Client: What does the starting design look like, and how does it sit on its target?

Consultant: It is a 92-residue minibinder against a DUF6673 domain-containing protein from Ruthenibacterium. Its third and fourth helices lie against a largely helical surface. Structures and effects on binding here are a model's educated guesses, not measurements.

Client: These are the sequences.

Target: MATIKVLDTELELDLLDADELEKVDAALQAVEGDAQQDPALSQADNMRKQVGAVRKAFDTIFGEGTGLRVMGEKNHLGVALTAFAQLTDAVQTQRAEFERSISSIKAKYSPNRAQRRAAAKK

Starting binder: SKEEKEKKLKKLLEKQLKELRKKEKKEELKEVVEEYKEKFEKILGEDGSPYAKEIADAAFGPVLKRIEQGASPKEIEDRVEQAGSIILIFPP

The predicted pose of the binder on its target:
């Protein structure tokens, strides 16, 4: 719903939009596979792979070129880790806010209240 | 080895979560997270890796911020578990 900040870049993220939520869930899950070290690769190539996995997640969520805009062109693992941690923090923050909002609505219009009203009419 | 480091990190995360579940006050939550962040940093740096502090800071910095902001113990537990996932995925 709001602007999030990753490194020096502001991005728009609204997890109340189901299409955005679906993209975020898919992208974050994909990092686990995409960042997996390959023993056939050098340490440097594995670092490039892990940085690339994070760039790809940003591109998936926010559109092509976003990972480059956020993280720059260097294959710097520290930058990628910071960017990824900030992204996951922002996602968790929106999820916590959404859950809190839903809990407030549920307390006001609980299923037990609706069930009692339906039963009373019958 | 990478396998041994991963086992140490998983065991430490389990221990951190166990300790965290015993706490409810902000200062107690902060103490557990800070104590274990140092332990994670030590394990990550055992082989001379220059990224141990950066990984630990990236993983646990947001958790400490949420503690200061008054987040519930349940939210902090969930965030510590997520921080552990970052630590387990990305060690080079």
């Amino acid at each position: 719903m709001a602007t999030i900040k990753v490194l020096d870049t502001e991005l728009e993220l609204d997890l109340l939009d189901a299409d955005e939520l679906e993209k975020v869930d898919a992208a974050l899950q994909a990092v686990e596979g995409d960042a997996q070290q390959d023993p056939a690769l050098s340490q440097a190539d594995n670092m490039r792979k892990q940085v690339g996995a994070v760039r790809k997640a940003f591109d998936t969520i926010f559109g092509e070129g976003t990972g480059l805009r956020v993280m720059g062109e260097k294959n710097h693992l520290g930058v990628a880790l910071t960017a990824f941690a900030q992204l996951t923090d922002a996602v968790q923050t929106q999820r916590a806010e959404f859950e809190r909002s839903i809990s407030s609505i549920k307390a006001k219009y609980s299923p037990n209240r609706a069930q009692r009203r339906a039963a009373a009419k019958k | 080895s990478k396998e041994e480091k991963e086992k140490k990190l998983k065991k430490l995360l389990e221990k951190q979560l166990k300790e965290l579940r015993k706490k409810e006050k902000k200062e107690e939550l902060k103490e557990v997270v800070e104590e274990y962040k140092e332990k994670f940093e030590k394990i990550l740096g055992e082989d001379g890796s220059p990224y141990a502090k950066e990984i630990a800071d990236a993983a646990f910095g947001p958790v400490l911020k949420r503690i200061e902001q008054g987040a519930s113990p349940k939210e902090i537990e969930d965030r510590v578990e997520q921080a552990g996932s970052i630590i387990l995925i990305f060690p080079p």

Which residues meet?

Consultant: The binder's Phe90 nestles among the target's Val31, Ala35, Gln50, Val54, Leu81 and Phe84, with binder Ile55 and Ile86 covering nearby hydrophobic surface. Binder Arg79 forms a salt bridge with target Asp89 and a hydrogen bond with Thr93. Each step changes the best binder so far, which we call the template.

Client: What does Gln69 to Glu do?

Consultant: Predicted binding stays about level. Gln69, in helix 3, has no lasting target contact, and the variant's placement is uncertain, so this says little about the added charge.

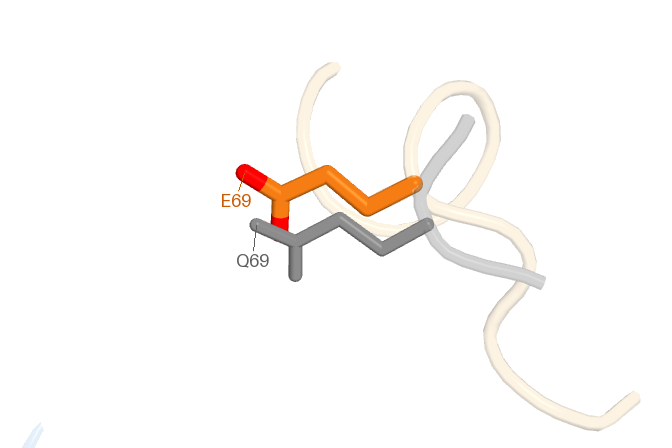
Gln69 to Glu, with no target residue near enough to draw; close-ups show old side chains in gray, new ones in orange and target residues in blue. Dashes in these pictures mark polar contacts in a single prediction; the description keeps to bonds found in a majority of the models.

Client: And Tyr51 to Val with Gln82 to Leu?

Consultant: The pair leaves predicted binding much the same. Valine loses the tyrosine's contact with target Met47, while leucine rests against target Thr88 instead of Gln92. Binder Arg66 also comes near the like-charged target Arg100. Gains and losses may cancel.

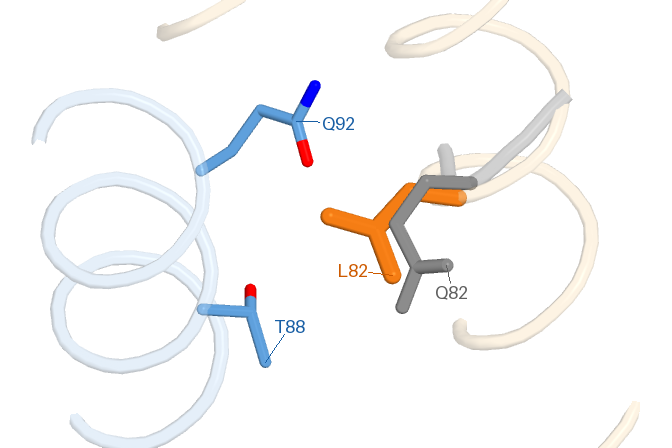
Gln82 to Leu, with target Thr88 and Gln92.

Client: What about Pro92 to Ala?

Consultant: No real shift in binding is predicted. This last residue of the binder only grazes target Gln37 as proline, and the alanine version cannot be placed reliably.

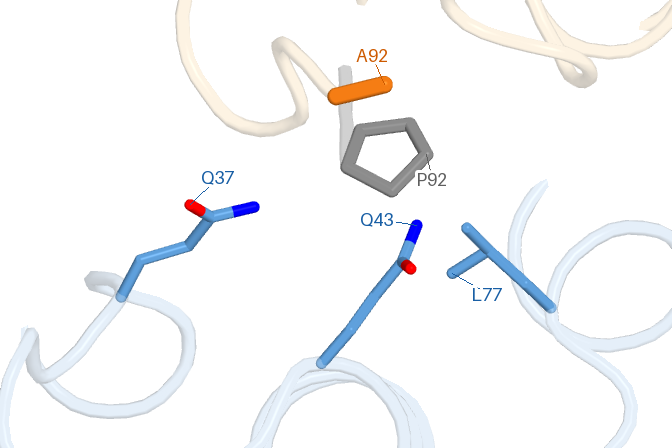
Pro92 to Ala, with target Gln37, Gln43 and Leu77.

Client: And Pro92 to Thr?

Consultant: Predicted binding is essentially unchanged. Threonine brushes target Gln37 as proline does, though binder Gln82 slips off target Gln92. The terminal side chain seems to matter little.

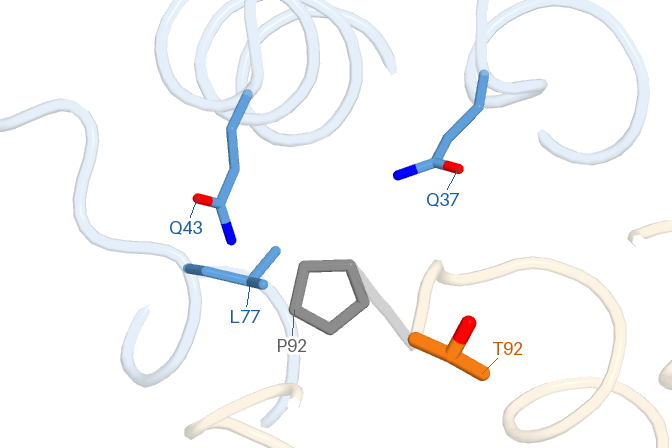
Pro92 to Thr, with target Gln37, Gln43 and Leu77.

Client: How about Pro91 to Gly?

Consultant: That is predicted to boost binding greatly, and it enters the template. Proline, at the end of helix 4, skims target Gln37 and Gln50; glycine skims only Gln37. These contacts don't explain the gain, but removing the rigid ring may let neighboring Phe90 and the binder's tail settle more comfortably.

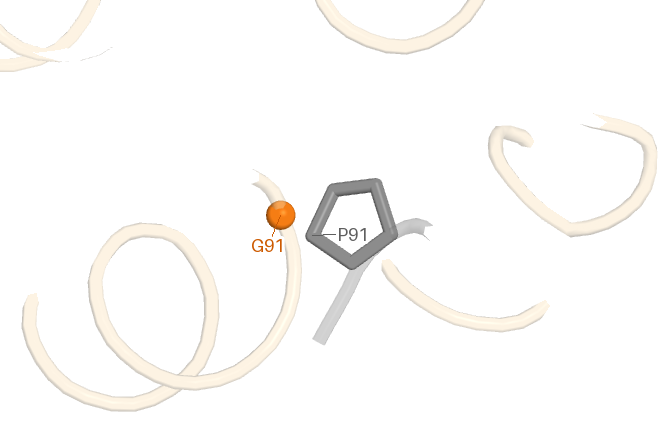
Pro91 to Gly, with no target residue near enough to draw.

Client: What happens with Lys10 to Arg?

Consultant: Binding is expected to hold steady. This helix 1 position keeps its positive charge, and neither side chain engages the target consistently.

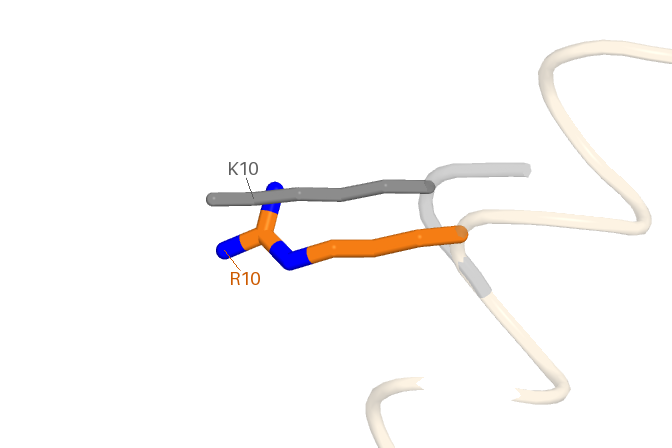
Lys10 to Arg, with no target residue near enough to draw.

Client: And Glu4 to Lys with Asp78 to Glu?

Consultant: Together they make little predicted difference. Position 4 has no stable target contact either way. Asp78 lies near the like-charged target Glu99, whereas glutamate lightly touches target Gln92, with no evident payoff.

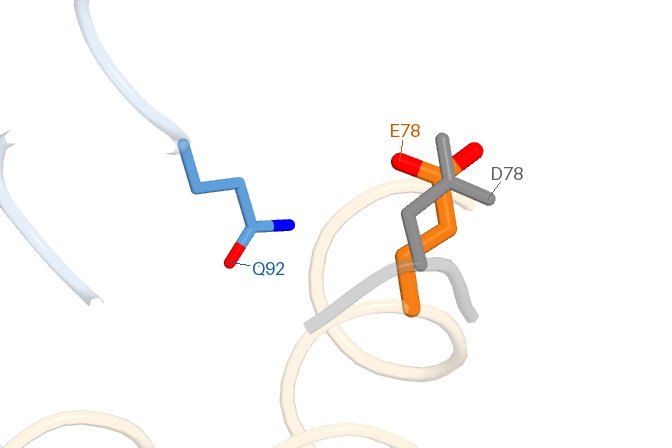
Asp78 to Glu, with target Gln92.

Client: What does Gly91 to Asn do?

Consultant: It is predicted to diminish binding. Asparagine gains a backbone hydrogen bond with target Gln37, but binder Lys2 loses its own bond to that residue's backbone. Since glycine outdoes both proline and asparagine, this position probably favors smallness or flexibility.

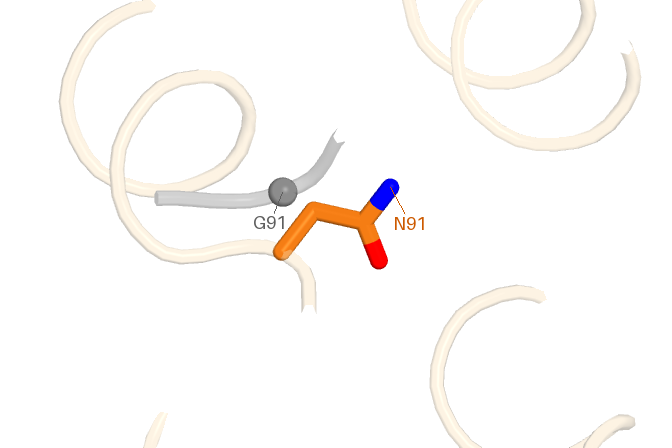
Gly91 to Asn, with no target residue near enough to draw.

Client: How does Phe90 to Met fare?

Consultant: The model expects it to diminish binding sharply. In the template, the ring fits among target Ala35, Gln50, Val54, Leu81 and Phe84. With methionine, no dependable arrangement emerges. A slim, flexible chain presumably cannot fill this mostly hydrophobic pocket as the flat ring does.

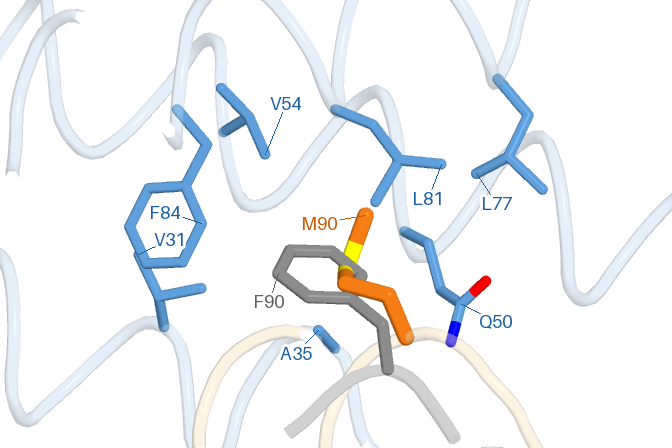
Phe90 to Met, with target residues including Val54, Leu81 and Phe84.

Client: And Glu54 to Asp with Phe90 to Trp?

Consultant: This combination is predicted to diminish binding. Tryptophan keeps target Gln50, Val54 and Leu81, but trades Ala35 and Phe84 for Leu77 and Ala80. Aspartate retains only a faint touch on target Leu81, where glutamate also brushes His76 and Gly78. Binder Tyr51 loses target Met47, and binder Gln82 loses its hydrogen bond to target Thr88's backbone. The larger ring may fit poorly, though the two changes aren't separated.

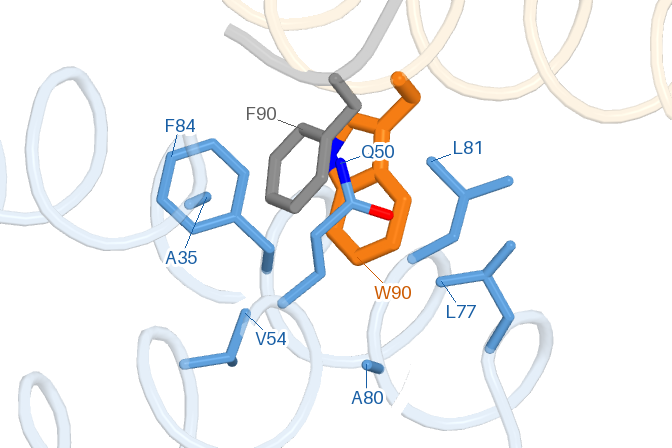
Phe90 to Trp, with target residues including Leu77, Ala80 and Phe84.

Client: What about Ile86 to Trp with Phe90 to Met?

Consultant: They are predicted to diminish binding severely. Ile86 normally lies against target Phe84 and Ala85, beside the Phe90 pocket, but this variant has no trustworthy placement. Methionine alone already fares badly, so tryptophan's share is unknown.

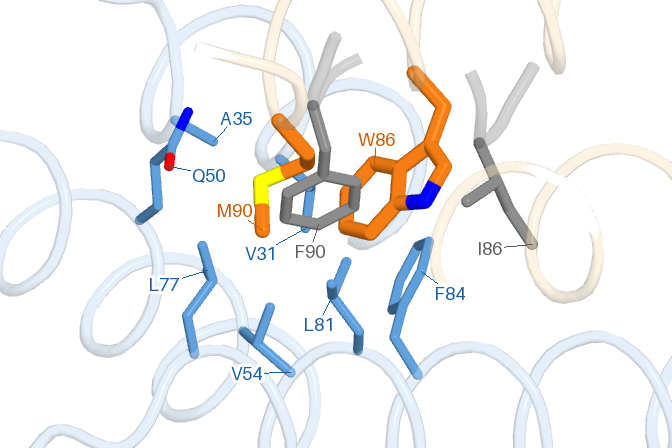
Ile86 to Trp and Phe90 to Met, with target residues including Val54, Leu81 and Phe84.

Client: And Lys2 to Asp with Ala58 to Phe?

Consultant: Expect these to diminish binding greatly, with the complex left uncertain. Lys2 donates a hydrogen bond to target Gln37's backbone, which an aspartate side chain ordinarily cannot do. Ala58 sits against target Leu81, where phenylalanine may be too bulky. Either could be responsible.

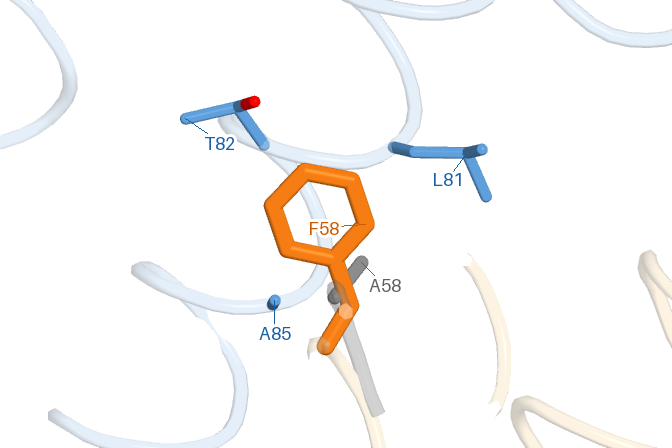
Ala58 to Phe, with target Leu81, Thr82 and Ala85.

Client: What comes of Glu54 to Asp with Gln82 to Met?

Consultant: The pair is predicted to boost binding, and both join the template. Aspartate again just grazes target Leu81. Methionine gives up glutamine's hydrogen bond to target Thr88's backbone but still lies along Thr88 and Gln92. Its flexible, nonpolar chain may suit their carbon-rich parts, though neither change can take sole credit.

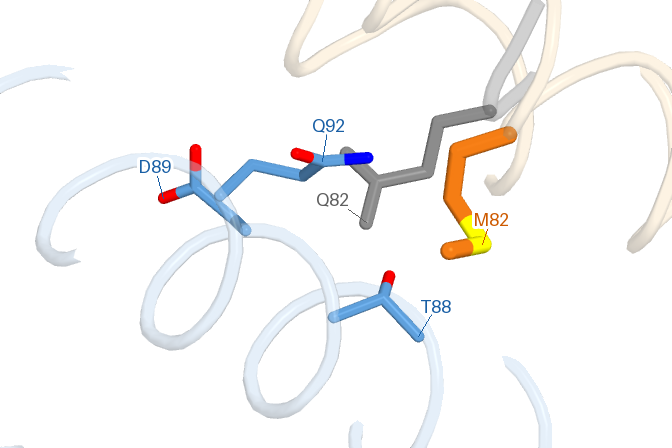
Gln82 to Met, with target Thr88, Asp89 and Gln92.

Client: And Arg79 to Gln with Met82 to His?

Consultant: These are predicted to diminish binding dramatically. Neutral glutamine loses arginine's salt bridge to target Asp89 and hydrogen bond to Thr93. Histidine hydrogen-bonds to target Thr88 but leaves Gln92, and binder Ile55 comes off target Leu81. Binder Arg66 takes over the links to Asp89 and Thr93, apparently without making up the loss.

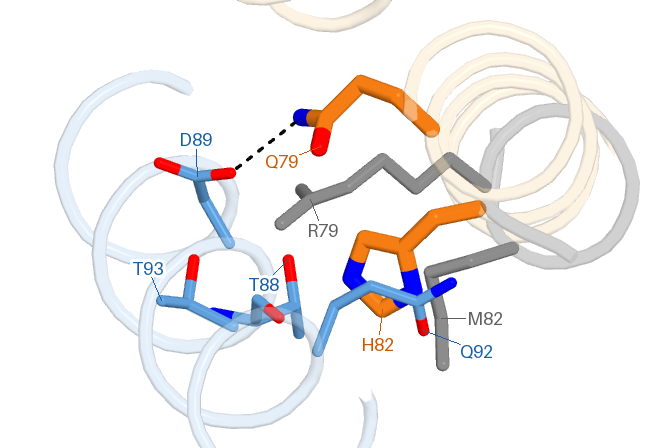
Arg79 to Gln and Met82 to His, with target Thr88, Asp89, Gln92 and Thr93.

Client: How about Glu81 to Ile?

Consultant: The prediction is that it diminishes binding. Neither residue has a persistent target contact, so contacts offer no explanation. Isoleucine might suit this spot in helix 4 less well.

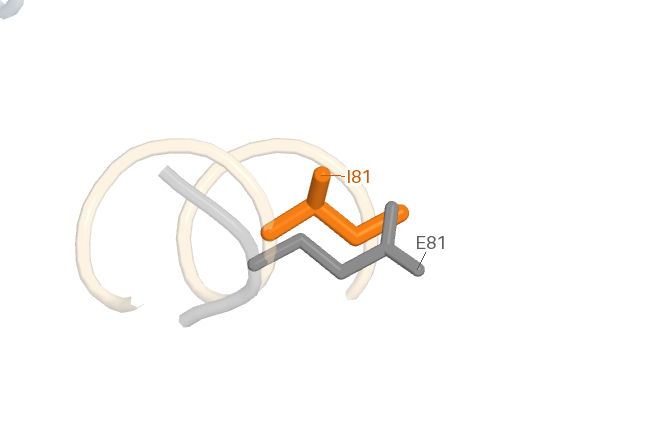
Glu81 to Ile, with no target residue near enough to draw.

Client: And Ala71 to Leu?

Consultant: It is predicted to boost binding substantially and is kept in the template. Neither side chain in this loop contacts the target steadily. However, binder Arg66 gains a salt bridge with target Asp89 and binder Pro62 meets target Ala85, while binder Ile89 leaves target Val31. Leucine may act indirectly, adjusting how helices 3 and 4 sit.

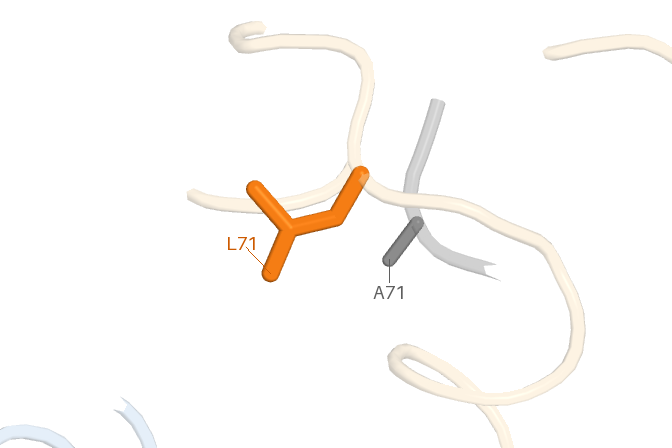
Ala71 to Leu, with no target residue near enough to draw.

Client: Which design comes out best overall?

Consultant: The one combining Glu54 to Asp, Ala71 to Leu, Gln82 to Met and Pro91 to Gly. It is predicted to bind far better than the start, with a confidently modelled interface.

Final binder: SKEEKEKKLKKLLEKQLKELRKKEKKEELKEVVEEYKEKFEKILGEDGSPYAKDIADAAFGPVLKRIEQGLSPKEIEDRVEMAGSIILIFGP

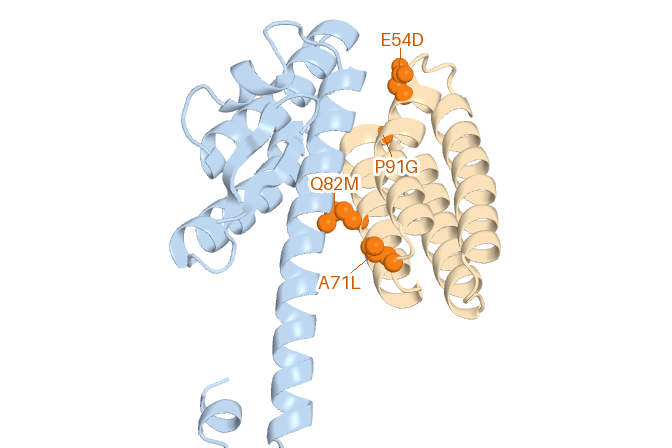
The final complex, with the target pale blue, the binder pale orange and side chains differing from the start as orange spheres.

Client: So what does this target want from a binder?

Consultant: The predictions favor phenylalanine at binder position 90, filling the pocket around target Val54, Leu81 and Phe84, flanked by hydrophobic Ile55, Ala58 and Ile86. They favor binder Arg66 and Arg79 facing target Asp89 and Thr93, and Met82 along target Thr88 and Gln92, accompanied by binder Asp54. Glycine at 91 and leucine at 71 help despite little or no direct contact.

They argue against methionine at binder position 90, proline or asparagine at 91, and isoleucine at 81. Tryptophan at 90, bulk at 58, histidine at 82 and losing Lys2 or Arg79 also look risky, though that evidence comes only from paired changes.